# Mutating an antibody Fv against a bacterial YjdM domain protein

## The starting design

The starting design is an antibody Fv that sits with its CDR-H3 loop along a strand of a bacterial YjdM C-terminal domain-containing protein. Nothing here has been tested at the bench: the structures and all effects on binding are computed.

Target: MSKKKNFDEEDESKFAVYDSNGTLLAEGDTVLIIKDLKVKGGGTLKRGTKIKGIRLSDGAEGVLGNADGMKGLSIRAEYVKKA

Starting Fv: VH: QVQLVQSGAEVKKPGSSVKVSCKASGGSIRKFLISWVRQAPGQGLEWMGWIVQKLGKTNYAQKFQGRVIITADESSNTAYMELNSLKSEDTAVYYCAKAGGHIYLGPDGIYLSGFGIWGQGTMVTVSS VL: DIVLTQTPLSLPVSLGDQASISCRSSQSLLTRIKITFLHWYLQKPGQSPKLLIYKVSNRASGVPDRFSGSGSGTDFTLKISRVEAEDLGVYFCSQTSNSPPPTFGAGTKLELK

Predicted structure:
């Protein structure tokens, strides 16, 4: 267990992103879409679609990645679960 | 290393407005969650609202909705709280405060680990 | 909005006493992410509040180990094992589990007998 600087006491703000089940997500995780989602640009992400190698954003959406040929997806963490 | 330094005390007449500044150092205010909390003389702490500029989110306590405007200016690294239509009951010390560490994004909203860094406070006195 | 009720409102002590302050919340503070966001602050006369304990039991940096926090659900406690002069002031509990709005207890004044 790490004893370095406590996550909540760091001066730099980052987002701790939790999935629909309350599980902490990390950079590089694989997540599943838990319901059909309309995405910017008109496409639809189907329930069960995997997003591999996610990045985590300190923006509003929380989860960044690519799936089904769509690039630059930004998805709210409440709509994914860790695979 | 993060510090928040607020503008000086103000004396205002009822019906006027006040705009309090909160200048950050040791980090970019764009990335912070900045809350405004006031304390009337001899009273407890009352949350007014917060801003997270990176998220484009501002939230106000229902009591202040329509009277308070909270903004942030990245170029000056400064947050502002403007309170309009001042009343004598608005006499208080106004604090800005930074949420500790990280902002938690959960399935039902945003959580935070309290307020780890506070400005020195700005006394606003509203009297005729 | 979550109401936090602190007891006692005034706590007279002698230096070296153990002190215990209670905070009771109107609803459970356990979130869907299984974290309880209940915090404690100390405000000394003429100063800004200072974070002492966050997330129930974690001491903020620089806070002495004579301070400890505990509790779950709706009932929380701050303890000071041996009160020192620098510990005098008003203690507030605060929650950010059901937020906005964050809310604060009314405060407990720790003062010399």
């Amino acid at each position: 267990m790490s004893k370095k600087k406590n996550f909540d006491e760091e001066d730099e703000s980052k987002f701790a992103v939790y999935d629909s089940n309350g599980t902490l997500l990390a950079e590089g995780d694989t997540v599943l879409i838990i319901k059909d989602l309309k995405v910017k640009g008109g496409g639809t992400l189907k329930r069960g679609t995997k997003i591999k190698g996610i990045r985590l954003s300190d923006g509003a959406e929380g989860v960044l990645g690519n799936a089904d040929g769509m690039k630059g997806l930004s998805i709210r963490a409440e709509y994914v679960k860790k695979a | 290393q993060v510090q928040l330094v607020q503008s000086g005390a103000e004396v205002k007449k009822p019906g006027s407005s006040v705009k309090v500044s909160c200048k950050a150092s040791g980090g970019s205010i764009r990335k912070f969650l900045i809350s405004w909390v006031r304390q009337a003389p001899g009273q407890g702490l009352e949350w007014m609202g917060w801003i997270v500029q990176k998220l484009g989110k501002t939230n106000y306590a229902q009591k202040f909705q329509g009277r308070v405007i909270i903004t942030a200016d990245e170029s000056s690294n400064t947050a502002y709280m403007e309170l309009n239509s001042l009343k004598s009951e608005d006499t208080a010390v106004y604090y800005c405060a930074k949420a500790g560490g990280h902002i938690y994004l959960g399935p039902d909203g945003i959580y935070l680990s309290g307020f780890g860094i506070w400005g020195q406070g700005t006394m606003v006195t509203v009297s005729s | 909005d979550i109401v936090l009720t602190q007891t006692p409102l005034s706590l007279p002590v002698s230096l070296g006493d153990q002190a215990s302050i209670s905070c009771r919340s109107s609803q459970s503070l356990l979130t869907r992410i299984k974290i309880t966001f209940l915090h404690w602050y100390l405000q000394k006369p003429g100063q800004s509040p200072k974070l002492l304990i966050y997330k129930v039991s974690n001491r903020a940096s620089g806070v002495p180990d004579r301070f400890s926090g505990s509790g779950s659900g709706t009932d929380f406690t701050l303890k000071i094992s041996r009160v020192e002069a620098e510990d005098l002031g008003v203690y507030f509990c605060s929650q950010t589990s059901n937020s906005p709005p964050p809310t604060f207890g009314a405060g407990t004044k720790l003062e010399l007998k």

HC and LC mark the antibody's heavy and light chains, each numbered sequentially, and residues without a chain label are the target's.

HC I103 and HC L105 form backbone hydrogen bonds with K14, A16 and Y18, while their side chains rest on F15. HC H102 and HC Y104 meet the short helix at F7 and D8, and HC P107 reaches S20 and E78. On either flank, HC K54 forms a salt bridge with D58, LC K55 forms one with D8, and LC I33 lies against Y18 and G22. This design is the current lead until a variant improves on it.

## Round 1: LC I to F at position 33

This mutation is predicted to be very harmful. The isoleucine in CDR-L1 fits against Y18 and G22, whereas the phenylalanine variant has no reliable pose. A rigid ring may be too large for that spot.

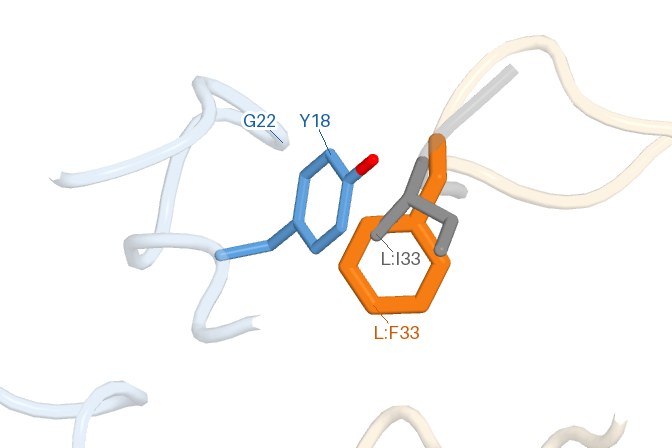
LC I to F at position 33 near Y18 and G22, overlaid on the earlier pose, with the old side chain gray, the new one orange and target residues blue. These views use one predicted model apiece and draw its polar contacts as dashes; the description keeps to bonds found in a majority of the models.

## Round 2: HC I to S at position 103, LC I to T at position 33

The predicted effect of the pair is strongly negative. Smaller, polar side chains replace the isoleucines on F15 and on Y18 and G22, and the model cannot place the Fv with confidence. Lost hydrophobic contact is a plausible cause at either site.

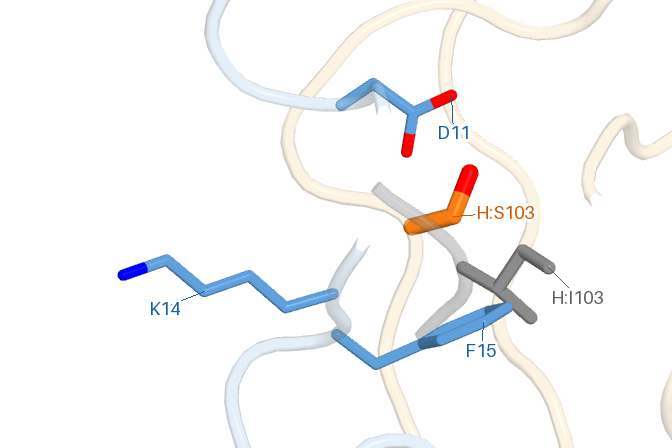
HC I to S at position 103, with D11, K14 and F15.

## Round 3: HC L to V at position 55, LC I to Y at position 33

Together these are predicted to be very harmful. Valine shortens a CDR-H2 side chain that covers F15 and G59, and tyrosine brings another ring to Y18 and G22. No dependable pose emerges. Given round 1, the ring could be enough to explain this.

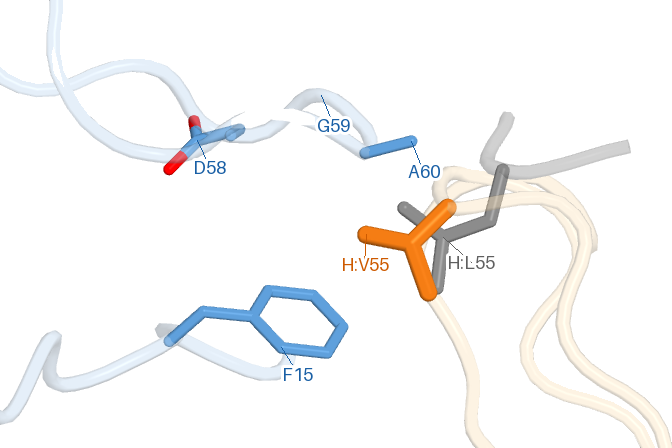
HC L to V at position 55, with F15, D58, G59 and A60.

## Round 4: HC H to I at position 102, HC L to F at position 105

This pair is predicted to be harmless, with no gain, so the current lead stays. Isoleucine cannot make the histidine's hydrogen bond to the F7 backbone and only grazes the target. Phenylalanine keeps the leucine's contacts and adds A60, while some packing on F7, D8 and E9 disappears elsewhere. Gains and losses may cancel.

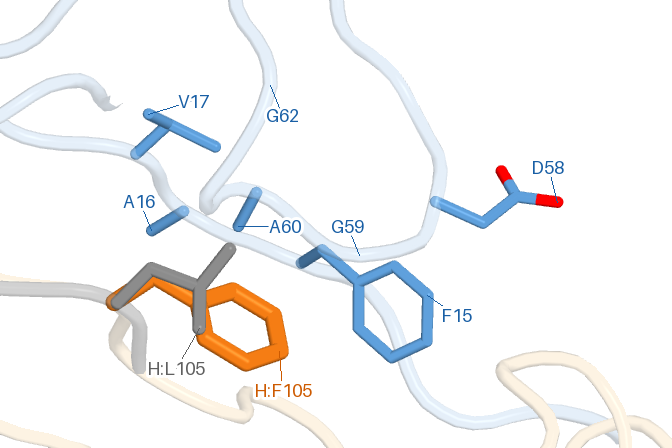
HC L to F at position 105, with F15, V17 and A60.

## Round 5: HC I to E at position 103, LC Y to R at position 54

The predicted effect is strongly negative, and the pose becomes uncertain. Glutamate puts a charge where isoleucine lies on F15, which is probably costly. Arginine might suit the acidic D8 and E9, but it removes a framework tyrosine that rests on both and hydrogen-bonds to N6.

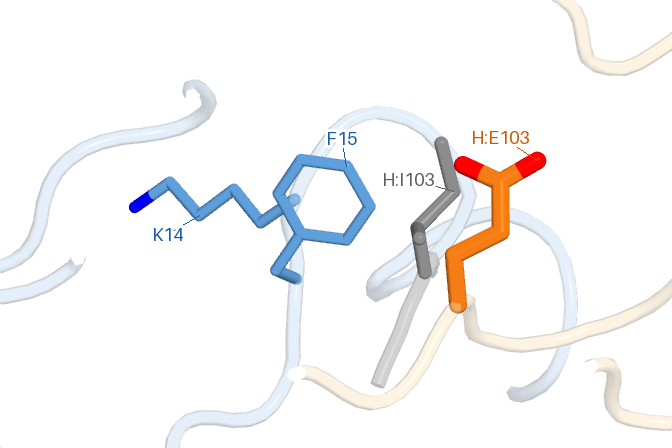
HC I to E at position 103, with K14 and F15.

## Round 6: HC K to L at position 31, H to E at position 102, L to Y at position 105

These mutations are predicted to be harmful as a set. The original residues contact S13, F7 and K14, and the F15 to Y18 strand, respectively; the variant has no trustworthy pose. Added negative charge near an acidic helix, or a hydroxyl beside F15 and V17, could be responsible.

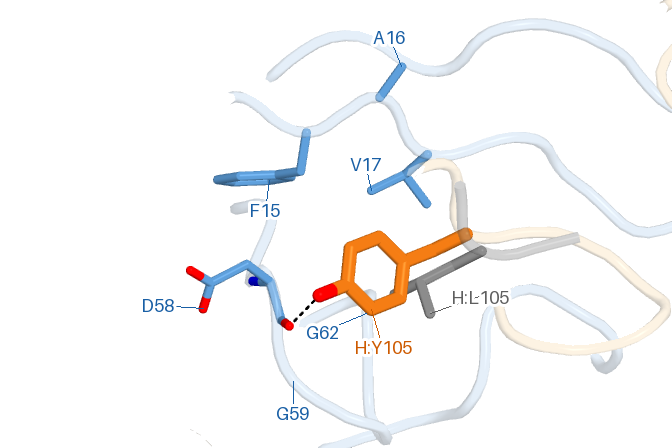
HC L to Y at position 105, with F15, A16 and V17.

## Round 7: HC H to F at position 102, HC P to Y at position 107

Introducing both rings is predicted to be very harmful, and leaves no convincing pose. Phenylalanine lacks the histidine's donor for the F7 backbone. Tyrosine replaces a compact proline against S20 and E78, and may crowd the site or alter the loop's shape.

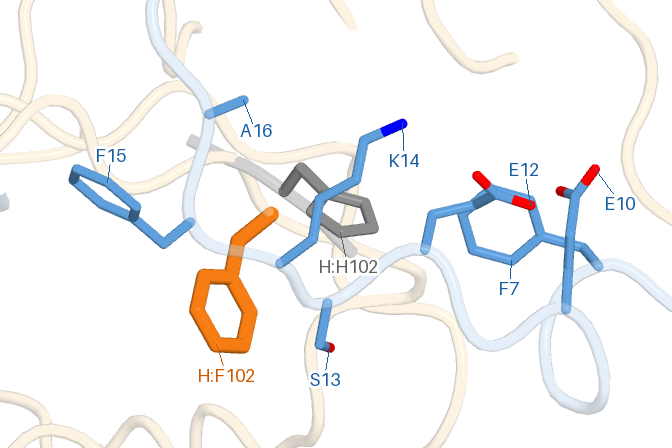
HC H to F at position 102, with F7, K14 and A16.

## Round 8: HC I to S at position 103

On its own, the serine has a negative predicted effect. It still meets F15 and pairs with A16, but the backbone bond to K14 goes and the pose shifts. LC I35 gains Y18, while HC V2, HC K31 and HC L55 lose their hold on D11, S13 and F15. A branched hydrophobic side chain probably helps keep the loop aligned with the strand.

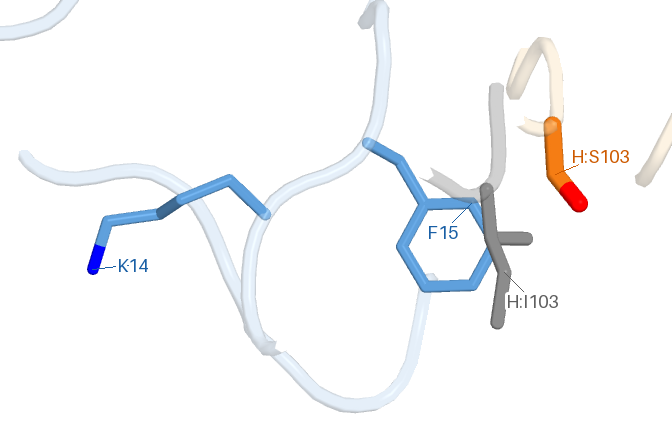
HC I to S at position 103, with K14 and F15.

## Round 9: LC R to I at position 32, LC K to R at position 34

The predicted effect is positive, and this variant becomes the current lead. Isoleucine gives up the arginine's hydrogen bond to the S20 backbone. At position 34, where lysine has no steady contact, arginine bonds to the backbone of N21 and G22; its several donors plausibly suit the loop's carbonyls.

Elsewhere, HC L105 gains E61 and HC P107 gains D19, while light-chain hydrogen bonds to N6 and E9 lapse. Neither mutation is tested alone, so both share the credit.

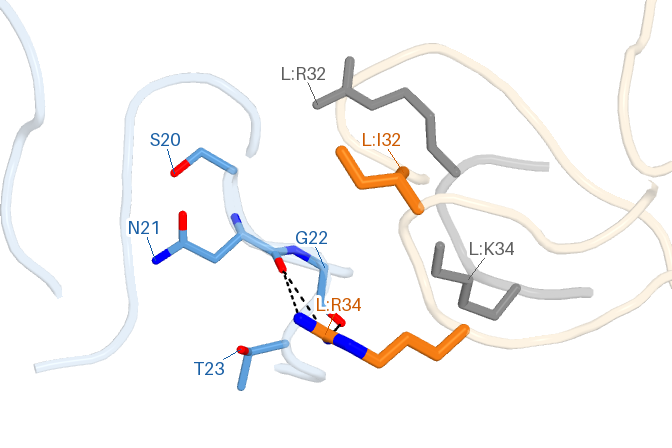
LC R to I at position 32 and K to R at position 34, with S20, N21, G22 and T23.

## Round 10: HC K to R at position 54, HC L to Y at position 55

The predicted effect is neutral, and neither mutation is kept. Arginine loses the lysine's salt bridge with D58 and its packing on F15 and G59. Tyrosine covers those same residues, perhaps compensating, although contacts with E61 are lost.

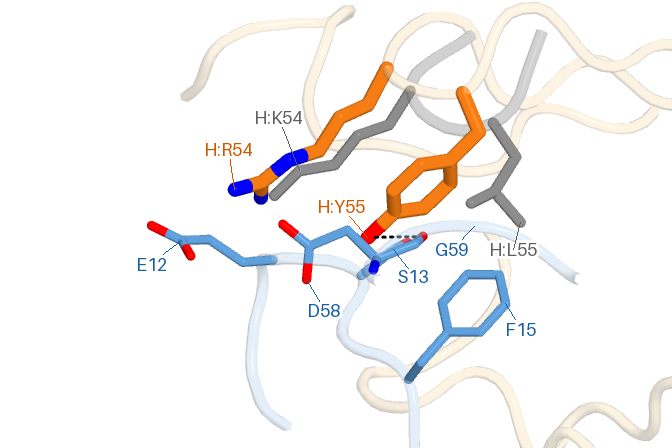
HC K to R at position 54 and L to Y at position 55 near F15, D58 and G59, with the old binder overlaid on the new pose.

## Round 11: HC G to F at position 100

This mutation is predicted to be helpful and joins the current lead. Glycine only brushes F7 and D8, whereas phenylalanine lies against D8, E9 and E10. The ring apparently fills vacant space, since even acidic residues offer backbone and methylene groups to pack against.

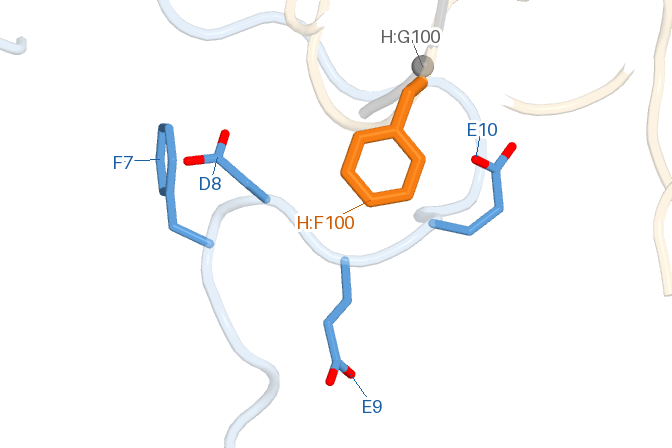
HC G to F at position 100, with F7, D8, E9 and E10.

## Round 12: HC K to R at position 54, LC I to L at position 32

These conservative mutations are predicted to be harmless but no improvement, and the current lead stands. Arginine retains the D58 salt bridge and F15 contact, while trading a hydrogen bond to the D58 backbone for one to S13 and losing G59. Leucine, like isoleucine, scarcely reaches N21 and G22.

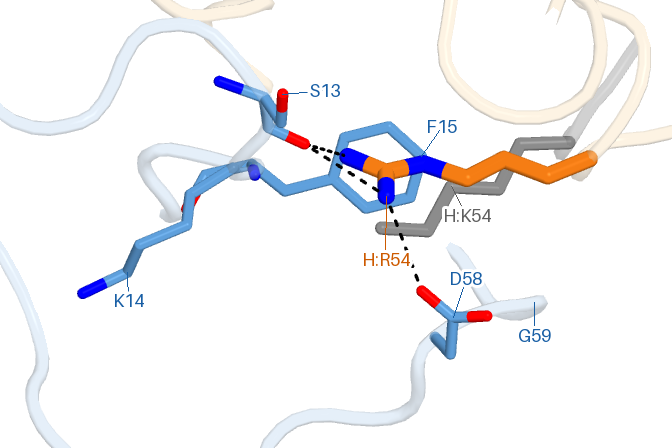
HC K to R at position 54, with S13, F15 and D58.

## Round 13: HC R to S at position 30, G to A at position 106, S to A at position 113

The combination is predicted to be helpful, and all three mutations pass into the current lead. The contacts do not explain why. Position 30 stays off the target, position 106 still just grazes Y18, position 113 loses a faint contact with D8, and HC V52 leaves F15. Alanine at 106 might stiffen the loop, but no variant isolates it.

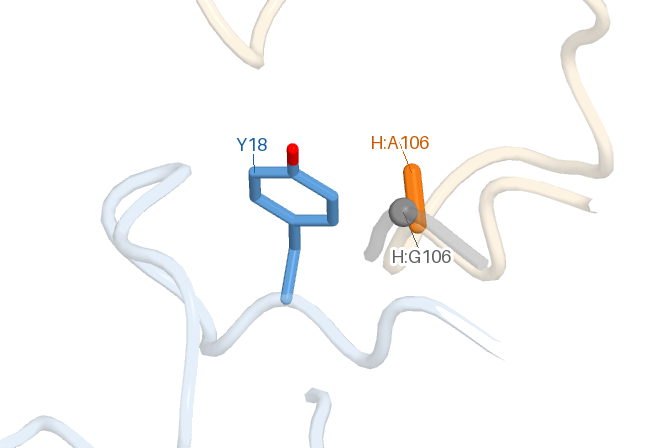
HC G to A at position 106, with Y18.

## Round 14: HC G to E at position 101, HC I to V at position 103

Here the predicted effect is negative. Valine preserves the isoleucine's contacts, and glutamate, like glycine, makes little contact. HC K31 gains E12, but HC H102 and HC Y104 lose their hydrogen bonds to F7 and D8. The added bulk or charge may disturb the loop beside the helix, though valine could also contribute.

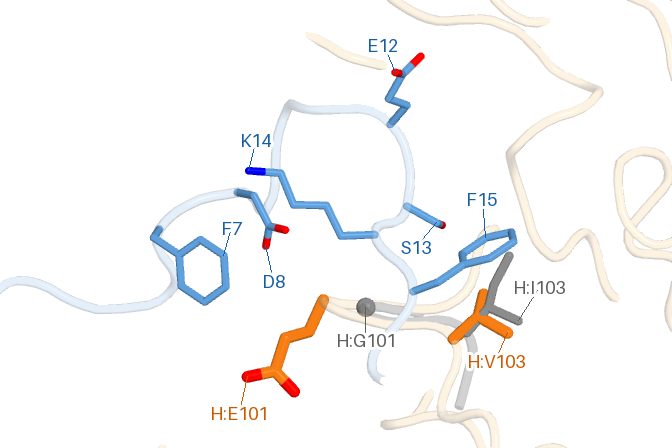
HC G to E at position 101 and I to V at position 103, with F7, D8, K14 and F15.

## Round 15: LC I to F at position 33

Repeated on the current lead, this mutation is again predicted to be very harmful. The fit against Y18 and G22 gives way to an unreliable pose, suggesting that the intervening mutations have made no room for a ring.

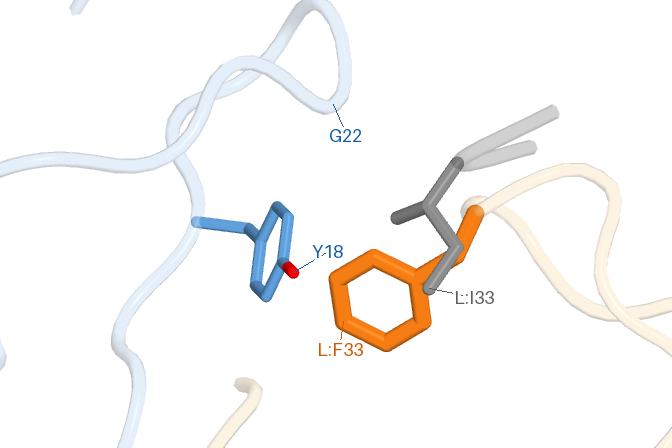
LC I to F at position 33, with Y18 and G22.

## Round 16: HC P to N at position 107

Asparagine has a strongly negative predicted effect. Proline nestles against Y18, D19, S20 and E78, and its replacement keeps only E78. LC Y54 regains its bond to N6, but a salt bridge between HC K57 and E61 breaks. Proline probably supplies both a close fit and a fixed bend, consistent with round 7.

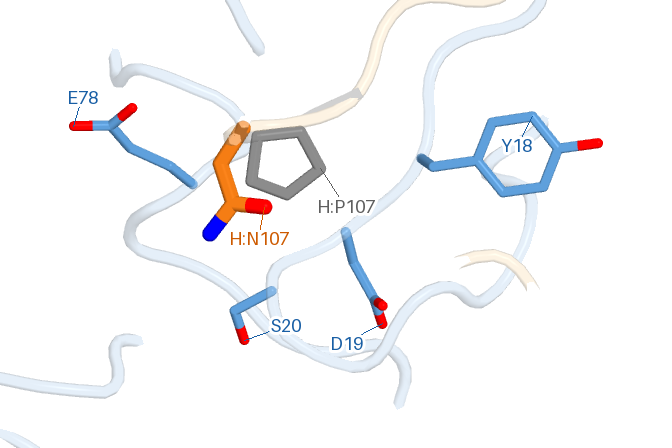
HC P to N at position 107, with Y18, D19, S20 and E78.

## Round 17: HC K to R at position 98, G to N at position 101, I to V at position 103

The set is predicted to be harmful. Arginine and asparagine turn glancing contacts into hydrogen bonds with the backbone of D11 and K14, valine keeps the strand pairing, and HC K31 gains a salt bridge with E12. However, HC K57 loses E61 and LC R34 loses G22. As in round 14, positions 101 and 103 change together, so the cause is unresolved.

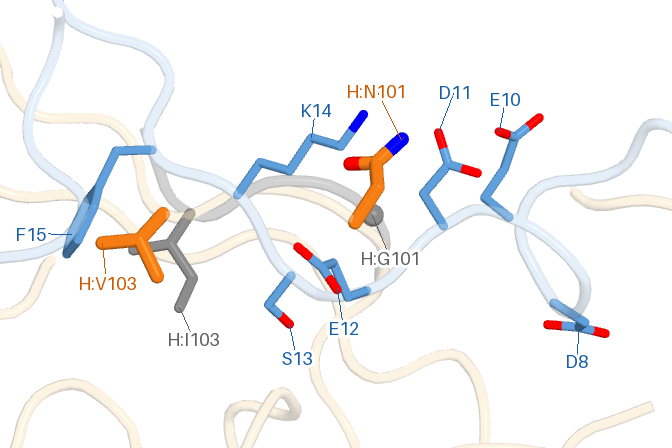
HC G to N at position 101 and I to V at position 103, with D11, K14 and F15.

## Round 18: HC L to I at position 105, LC I to V at position 35

Modest as they look, these mutations are predicted to be very harmful. Isoleucine keeps the leucine's contacts from F15 to Y18, valine loses only a light touch on Y18, and LC Y54 regains N6. The contacts do not account for so large a loss.

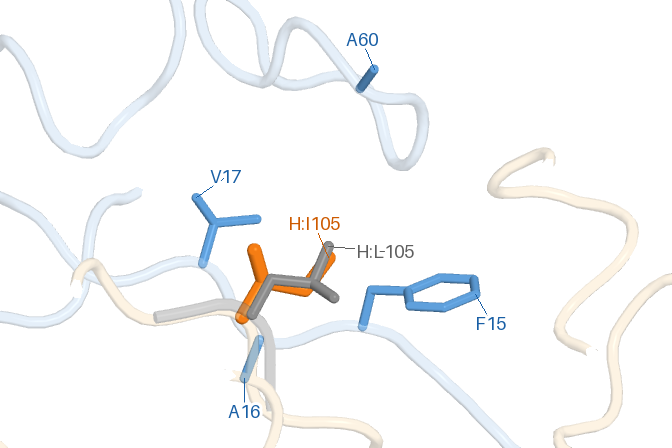
HC L to I at position 105, with F15, A16, V17 and A60.

## The best design

The round 13 variant is the best overall, with a large predicted improvement over the start and a moderately confident interface. On HC it carries R to S at position 30, G to F at position 100, G to A at position 106 and S to A at position 113. On LC it carries R to I at position 32 and K to R at position 34.

Final Fv: VH: QVQLVQSGAEVKKPGSSVKVSCKASGGSISKFLISWVRQAPGQGLEWMGWIVQKLGKTNYAQKFQGRVIITADESSNTAYMELNSLKSEDTAVYYCAKAFGHIYLAPDGIYLAGFGIWGQGTMVTVSS VL: DIVLTQTPLSLPVSLGDQASISCRSSQSLLTIIRITFLHWYLQKPGQSPKLLIYKVSNRASGVPDRFSGSGSGTDFTLKISRVEAEDLGVYFCSQTSNSPPPTFGAGTKLELK

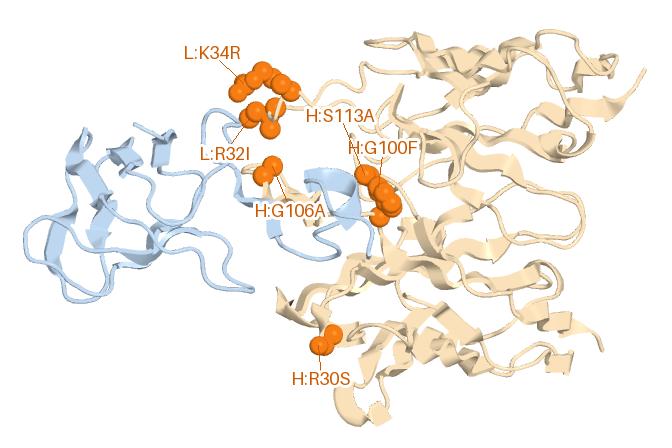
The final complex, with the target pale blue, the binder pale orange and side chains that differ from the start as orange spheres.

## What this target wants from a binder

The predictions favor a CDR-H3 that pairs with the backbone of K14, A16 and Y18 and covers F15 and V17 with hydrophobic side chains, here HC I103 and HC L105. HC P107 supplies a compact bend by S20 and E78. At the helix, HC F100 adds aromatic packing beside the hydrogen bonds of HC H102 and HC Y104.

Around this core, the favored design places LC I33 on Y18 and G22, LC R34 at the backbone of N21 and G22, and LC K55 and HC K57 opposite the acidic D8 and E61. HC positions 54 and 55 tolerate some variation.

The predictions argue against a ring at LC 33, a polar residue at HC 103 and replacing HC P107. Changing HC G101 or putting isoleucine at HC 105 also looks risky, although each is seen only in combination with other mutations.